The starting design is a nanobody modelled against holo-[acyl-carrier-protein] synthase from Kocuria.

Target sequence: MTVREPQAELVRVGVDLVETEKLARLAERFPDRLLDLFTAAELAYALRGGRRKGERLAARFAAKEAAFKALGTGMSRGVGWTEIGIERELSGRPRLELTGRAAATAARLGLTGADVSLSHTRDYAIAHVVLYAAASERGTTAAPAPPCGPSRWGAPVPDAPAATTTS

Starting nanobody: QVQLQESGGGLVQAGGSLRLSCAASGRTFLITRMGWYRQAPGKERELVATIIWSGRTNYADSVRGRFTIARDNAKNTVYLQMNSLNPEDTAVYYCNALYFKERVFTFEDYWGQGTQVTVSS

Co-folded model of the target and the binder:
């Protein structure tokens, strides 16, 4: 197996460990507020889990916390819980999605890609998030660079919502 | 901690309109939901409208169709546009912010001081 070494200008990491029972209890105590913390897609997947609902919620919550840590200041600058989400590829592999201000924050920091890994026991879920930038191609005086627009990290992310609408 | 500053209350004729504003300051990034509640004399405080971070709204039946809640996350401000007001809308209107305390896995409410809305016939 050969791994090509990245020429990253920046690598940011975050990790979080969450008790599955805390998420199961949160869902029991505050069922009408889960959309405050999770996307509809995340809830649809987690709530279909039956007795694994707590594990699925805990994994998504841990991923959000890990992403906040990798961005550098948790939810500072107005990043919302639902702007960080976990999608599932057809393979079942998790994929981190950043939208809104989470995506804007990553872009401001020069980050162009992300990866996530999830694991759990019955009692705990853990998430590890890596955010990274590819080496810069933009030359100003040395040579013309190929088209060098802003790089989008990971799989295509839906357009970040515009600033919140005013009345 | 979070502080809420309301504005826009006052006296208005029946059939008229008002727009309430609530600006949040402090640790606003912890806020997951904002909303408006009201309390008429001798009555309990009741929900008027809420909006969560993702933009989903909820309205009390008594105001649905007449009131609109919206937010500006860049300004950490929520607005309540109140149209077709009637004397039964007379109340003190309170801004509410709900935030999630992640260390203890619970939600906590913050309240403004309230702003009087009076609808004359």
């Amino acid at each position: 197996m050969t791994v090509r070494e990245p020429q990253a200008e920046l690598v940011r990491v975050g990790v979080d460990l969450v008790e599955t029972e805390k998420l199961a209890r949160l869902a029991e105590r505050f069922p009408d507020r889960l959309l405050d913390l999770f996307t509809a897609a995340e809830l649809a997947y987690a709530l279909r889990g039956g007795r694994r609902k707590g594990e699925r919620l805990a994994a998504r919550f841990a991923a959000k916390e890990a992403a906040f840590k990798a961005l550098g200041t948790g939810m500072s600058r107005g990043v919302g819980w639902t702007e960080i989400g976990i999608e599932r590829e057809l393979s079942g592999r998790p994929r981190l999605e950043l939208t809104g201000r989470a995506a804007a924050t990553a872009a401001r920091l020069g980050l162009t890609g992300a990866d996530v890994s999830l694991s759990h026991t019955r009692d705990y879920a853990i998430a590890h998030v890596v955010l990274y930038a590819a080496a810069s191609e933009r030359g100003t005086t040395a040579a013309p660079a190929p088209p060098c627009g802003p790089s989008r990290w990971g799989a295509p992310v839906p357009d970040a919502p515009a600033a919140t609408t005013t009345s | 901690q979070v502080q809420l500053q309301e504005s826009g209350g006052g006296l208005v004729q029946a059939g008229g309109s008002l727009r309430l504003s609530c600006a949040a300051s402090g640790r606003t990034f912890l806020i997951t939901r904002m909303g408006w509640y009201r309390q008429a004399p001798g009555k309990e405080r009741e929900l008027v409208a809420t909006i969560i971070w993702s933009g989903r709204t909820n309205y009390a039946d008594s105001v649905r169709g007449r009131f609109t809640i919206a937010r500006d996350n860049a300004k950490n401000t929520v607005y309540l546009q109140m149209n077709s007001l009637n004397p039964e809308d007379t109340a003190v209107y309170y801004c509410n912010a709900l935030y999630f305390k992640e260390r203890v896995f619970t939600f906590e409410d913050y309240w403004g001081q309230g702003t009087q809305v009076t609808v004359s016939s």

CDR3 lays F100, F105 and F107 against a largely hydrophobic helical patch that includes target L23, L26, L37 and F61. In CDR1, binder T32 hydrogen-bonds to target D36, and binder R33 forms a salt bridge with it. In CDR2, W53 rests on the target's G78–G80 loop.

All structures and changes in binding here are computed, not measured. Numbering runs sequentially along each chain rather than by an antibody scheme, and mutations are always in the binder.

## Mutant 1

The mutations are F to I at position 29, R to T at 33, R to E at 56 and F to E at 107. The original residues touch, respectively, target M75 and S76; D32 and D36; L35; and F30, R33 and L37.

The predicted association is strongly disfavored relative to the starting design. No reliable pose emerges. Losing a salt bridge and putting charge on a hydrophobic patch are both plausible causes.

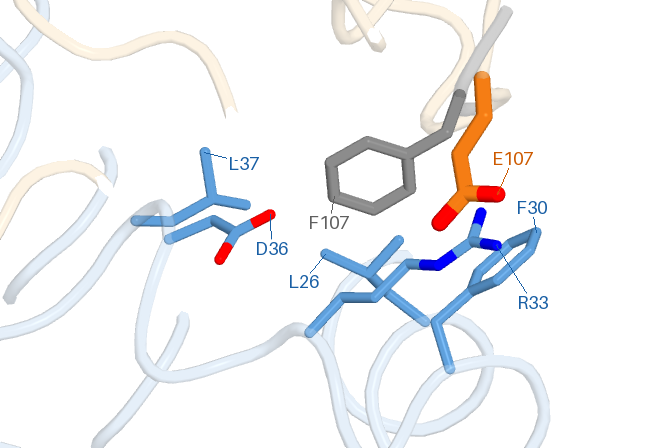
F to E at 107 overlaid on the earlier pose near target F30, R33 and L37, with the old side chain gray, the new one orange and the target blue. In every panel, a dashed line is a polar contact in that particular model; the text counts only contacts that most of the models share.

## Mutant 2

This mutant combines R to Y at position 56, L to P at 98, E to D at 102 and F to L at 107. Binder R56 contacts target L35, L98 and F107 both meet target R33, and E102 lies near the like-charged target E65.

When these are introduced, predicted binding declines sharply. The binder cannot be placed with confidence. Proline may distort CDR3, though any of the mutations could contribute.

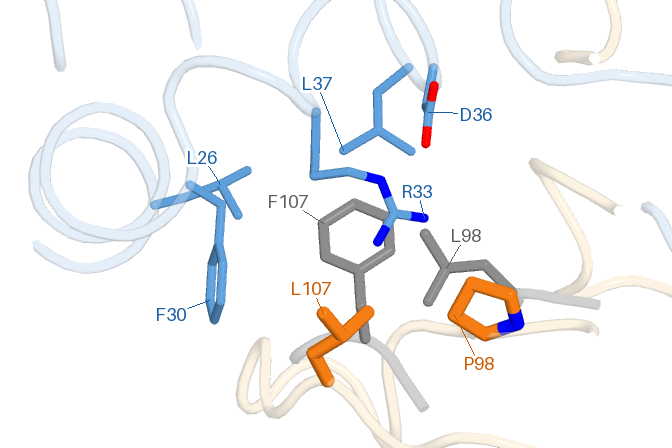
F to L at 107 and L to P at 98, with target F30, R33 and L37.

## Mutant 3

F to L at position 107 is now made alone, replacing the ring against target F30, R33 and L37.

Under this mutation, modelled binding is much worse, and the pose is uncertain. Leucine is hydrophobic too, so the site probably needs a ring's size or flat face. This alone could account for mutant 2.

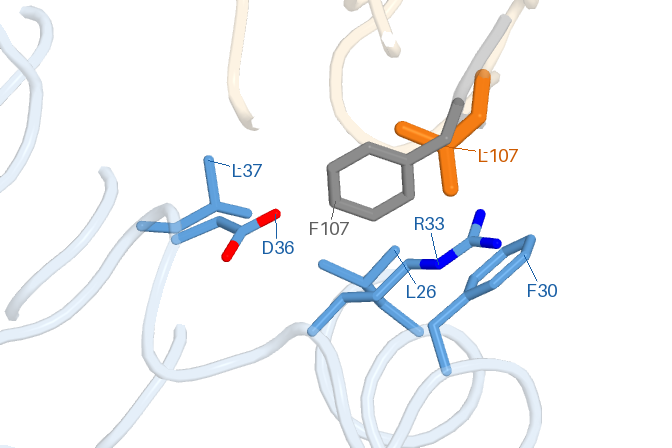
F to L at 107 overlaid near target L26, F30, R33 and L37.

## Mutant 4

The mutations are L to Y at position 30, T to V at 32, E to Y at 102 and F to Y at 105. Binder L30 touches target M75, T32 bonds to target D36, E102 neighbors target E65, and F105 sits against target K22, L23 and F61.

The mutant shows diminished binding in the prediction, so the starting design stays. In a shifted pose, Y30 hydrogen-bonds to target E65, Y102 meets target F61 and Y105 also reaches target V18. These gains may not repay the lost hydrogen bonds from binder T32 to target D36 and from binder R33 to the target D32 backbone.

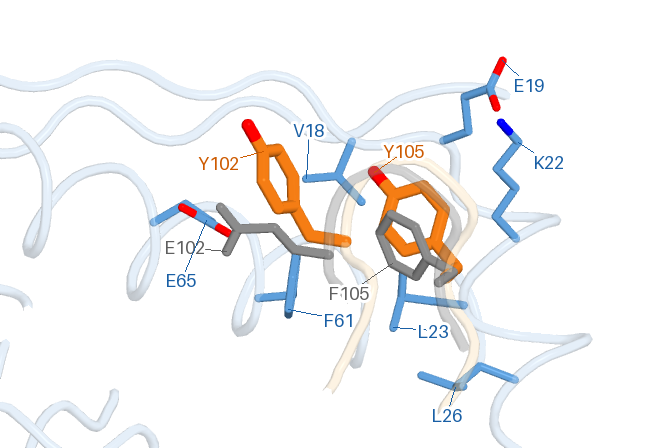
F to Y at 105 and E to Y at 102, with target V18, K22, L23 and F61.

## Mutant 5

This mutant has L to G at position 30, S to D at 54, and F to L at both 100 and 105. Binder L30 touches target M75, and S54 only grazes target T82. F100 contacts target L26, L37, F61 and W81, and F105 contacts target K22, L23 and F61.

Together these make the binder bind far better in the model, and it becomes the best design so far. The pose moves, and D54 hydrogen-bonds to target T82. The leucines keep the rings' partners, except target L26 at position 100, while G30 makes no lasting contact. The new bond and smaller side chains may seat the binder better, but this mutant cannot separate their effects.

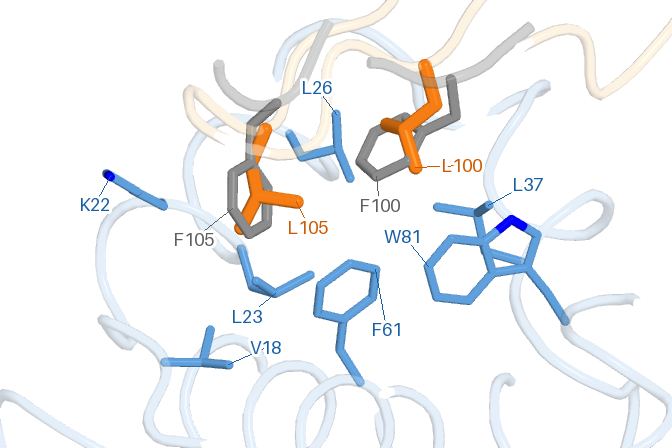
F to L at 100 and 105, with target L23, L37, F61 and W81.

## Mutant 6

W to K at position 53 replaces a residue that now bonds to the target D36 backbone and touches target M75 and G80 through E83.

The predicted association is favored over the best design so far, and K53 is carried forward. The pose adjusts, with the lysine along target G78 through W81 and binder D54 reaching target E83. A slim, flexible chain may follow this glycine-rich loop better than a bulky ring does.

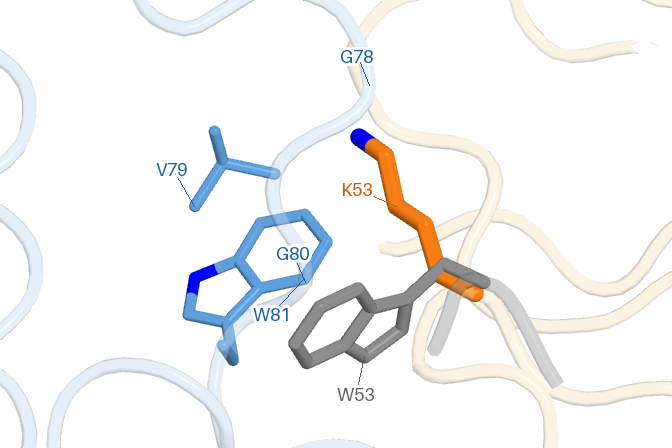
W to K at 53 beside target G78 through W81, with the old binder overlaid on the new pose.

## Mutant 7

The mutations are G to A at position 55, L to I at both 100 and 105, and D to Y at 109. Binder G55 has no stable contact, the leucines share target F61, and D109 forms a salt bridge with target R33.

With these introduced, computed binding declines steeply, leaving no dependable pose. Isoleucine branches nearer the backbone and may fit poorly, and the salt bridge cannot form. Neither effect is isolated.

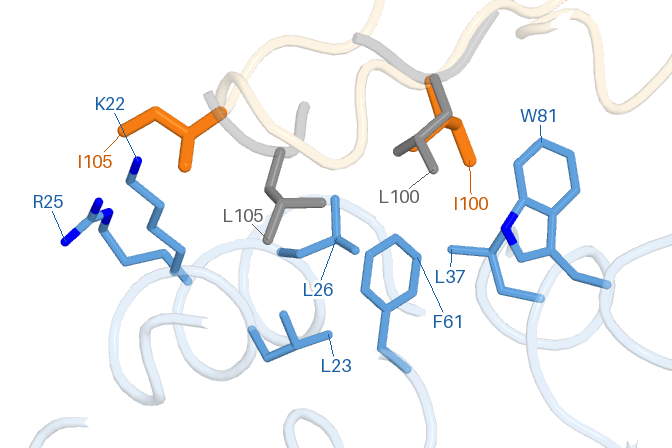
L to I at 100 and 105 overlaid near target L23, L37, F61 and W81.

## Mutant 8

L to Q at position 105 changes the side chain lying against target K22, L23 and F61.

Under this mutation, predicted binding is far worse, and the model settles on no clear pose. Glutamine is similar in size, which suggests that its polar amide suits this nonpolar spot badly.

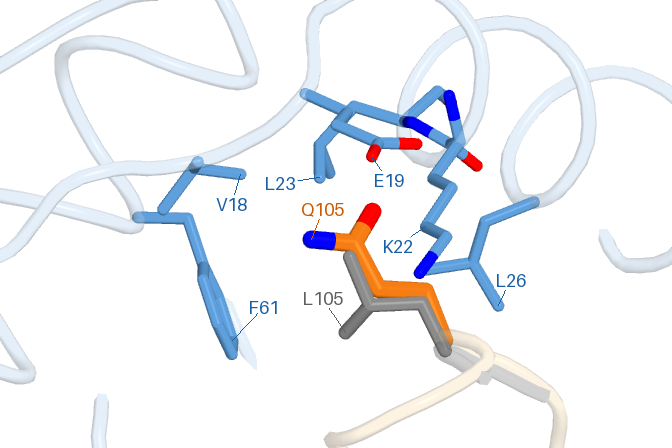
L to Q at 105 overlaid near target K22, L23 and F61.

## Mutant 9

F to I at position 107 replaces a ring that now contacts target L26 as well as F30, R33 and L37.

The mutant's modelled binding is greatly diminished, with no trustworthy placement. Like leucine, isoleucine probably covers too little of this surface.

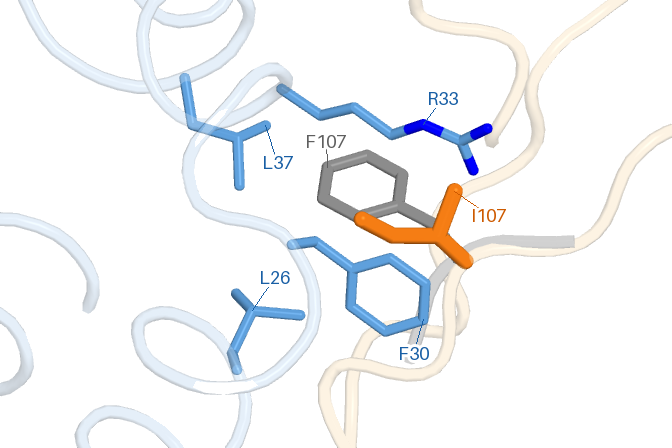
F to I at 107 overlaid near target L26, F30, R33 and L37.

## Mutant 10

This mutant combines I to K at position 52, K to T at 53, L to M at 100 and L to Q at 105. Binder I52 touches target D36, K53 follows the target's G78–G80 loop, and the leucines flank target F61.

These are predicted to make the binder bind much worse, and its pose is unresolved. Q105 does that alone, so little can be learned about the other mutations.

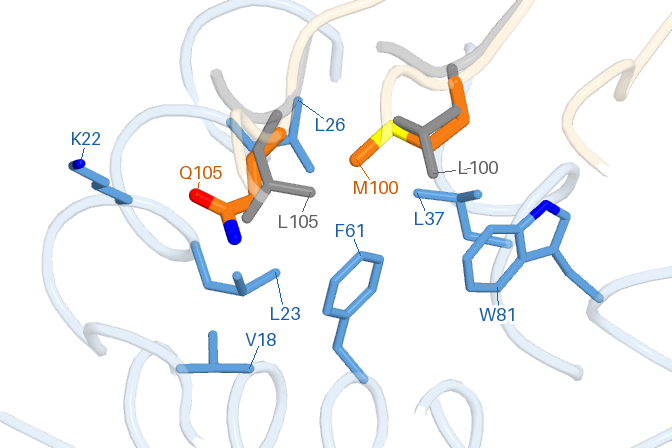
L to M at 100 and L to Q at 105, with target L23, L37, F61 and W81.

## Mutant 11

V is tried next, as F to V at position 107, against target L26, F30, R33 and L37.

The computed association is heavily disfavored relative to the best design so far. No convincing pose forms. Valine is smaller still, consistent with a need for broad contact here.

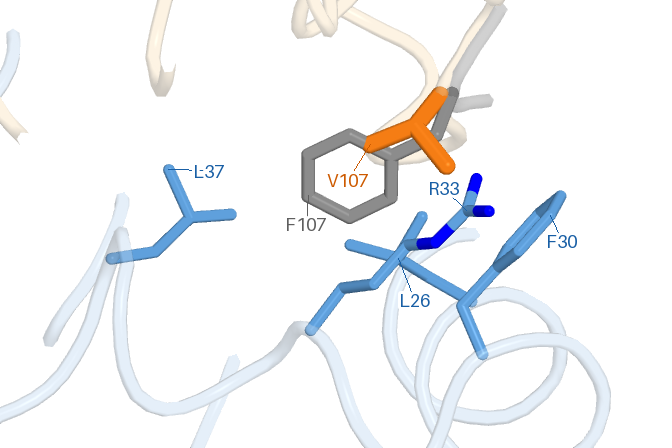
F to V at 107 overlaid near target L26, F30, R33 and L37.

## Mutant 12

D to S at position 54 restores the starting residue in place of one that bonds to target T82 and touches target E83.

When serine returns, predicted binding declines sharply. The pose shifts, S54 holds no consistent contact, and binder K53 loses target W81. Aspartate seems to anchor CDR2, and it probably contributed to the gain in mutant 5.

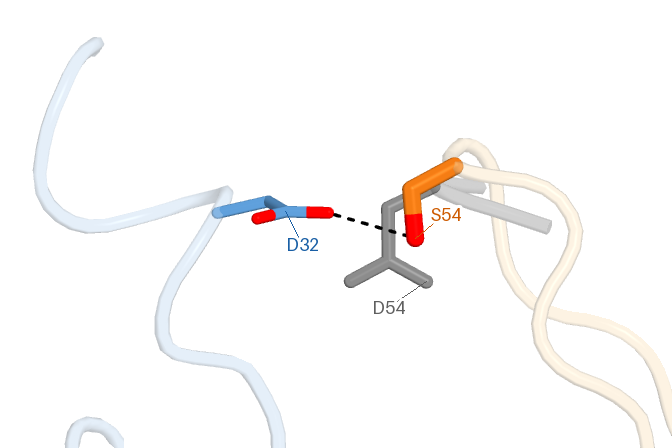
D to S at 54 with target D32, the old binder overlaid on the new pose.

## Mutant 13

The mutations are R to F at position 33, I to L at 51, F to L at 107 and D to G at 109. Binder R33 and D109 form salt bridges with target D36 and R33, respectively. I51 has no regular contact, and F107 covers the patch around target F30.

Under these mutations, modelled binding is much worse, without a credible pose. L107 was already damaging alone in the starting design, so the cost of removing the salt bridges remains unknown.

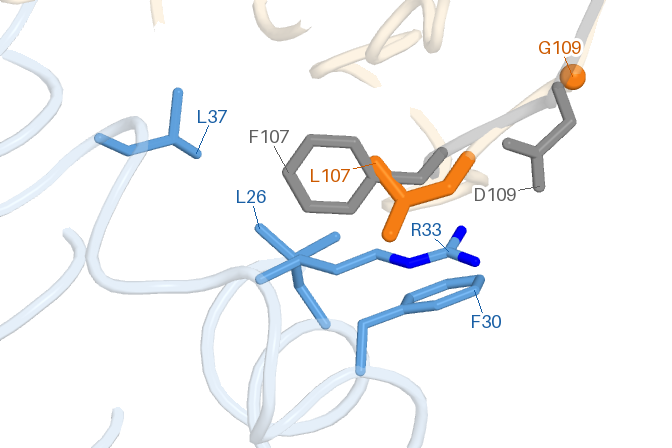
F to L at 107 and D to G at 109 overlaid near target F30, R33 and L37.

## Mutant 14

D to E at position 54 lengthens the acidic side chain beside target T82 and E83.

The mutant's predicted binding is diminished. E54 keeps the bond to target T82 and adds bonds to the target W81 and T82 backbone, but binder I52 loses target D36 and K53 loses target W81. The extra length may displace these neighbors, although the contacts do not clearly explain the result.

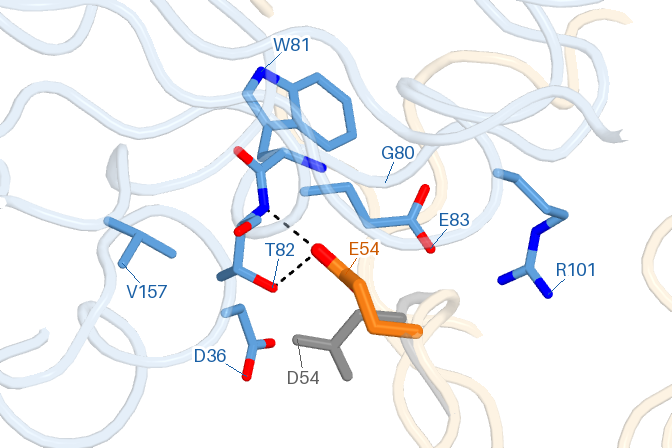
D to E at 54, with target G80, W81, T82 and E83.

## Mutant 15

This mutant has K to D at position 101, E to T at 102, V to D at 104 and F to W at 107. Binder K101 has no persistent contact, E102 lies near target E65, V104 brushes target K22, and F107 contacts target L26, F30, R33 and L37.

These make the binder bind better in the prediction, and all are kept. W107 retains those partners and adds target L34, while T102 meets target F61. D101 and D104 make little or no contact. A larger ring and relief of repulsion from target E65 are both plausible reasons, though neither is tested alone.

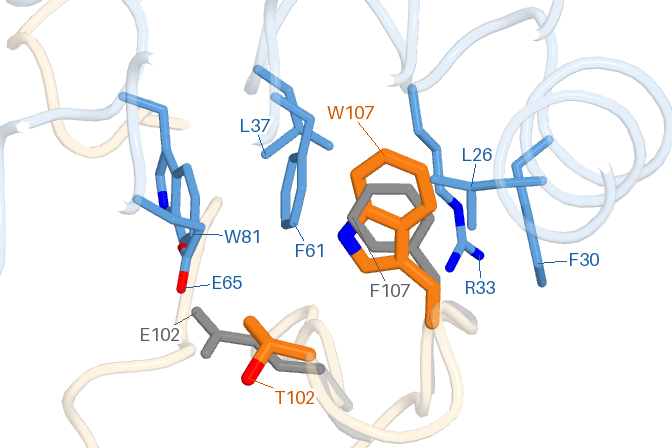
F to W at 107 and E to T at 102, with target F30, L37, F61 and E65.

## The resulting design

Mutant 15, which also carries the mutations of mutants 5 and 6, is the best overall. It has a confidently modelled interface and is predicted to bind far better than the starting design.

Final nanobody: QVQLQESGGGLVQAGGSLRLSCAASGRTFGITRMGWYRQAPGKERELVATIIKDGRTNYADSVRGRFTIARDNAKNTVYLQMNSLNPEDTAVYYCNALYLDTRDLTWEDYWGQGTQVTVSS

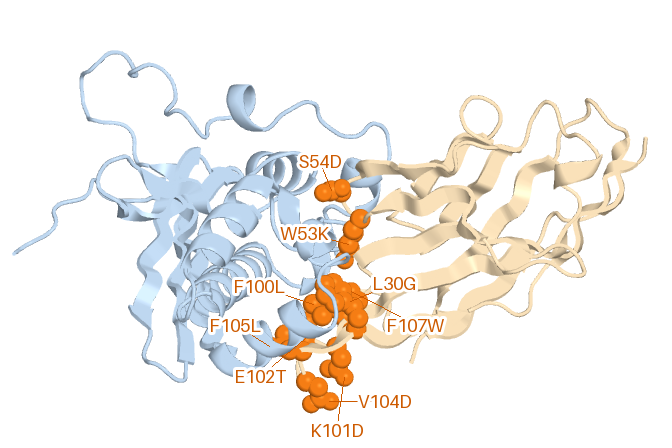
The final complex, with the target pale blue, the binder pale orange and side chains that differ from the start as orange spheres.

## What the target wants

The predictions favor a large aromatic at binder position 107, either F or W, over the patch around target F30 and L37. They favor nonpolar side chains at 100 and 105 beside target F61, with leucine at both in the best design. In CDR2, they prefer lysine to tryptophan at 53, and aspartate at 54 to bond with target T82.

The best design also keeps binder T32 and R33 against target D36, pairs binder D109 with target R33, and has a neutral residue at 102. These positions were changed only in combination, so their importance is less certain.

The predictions argue against L, I or V at 107, glutamine at 105, and serine or glutamate at 54.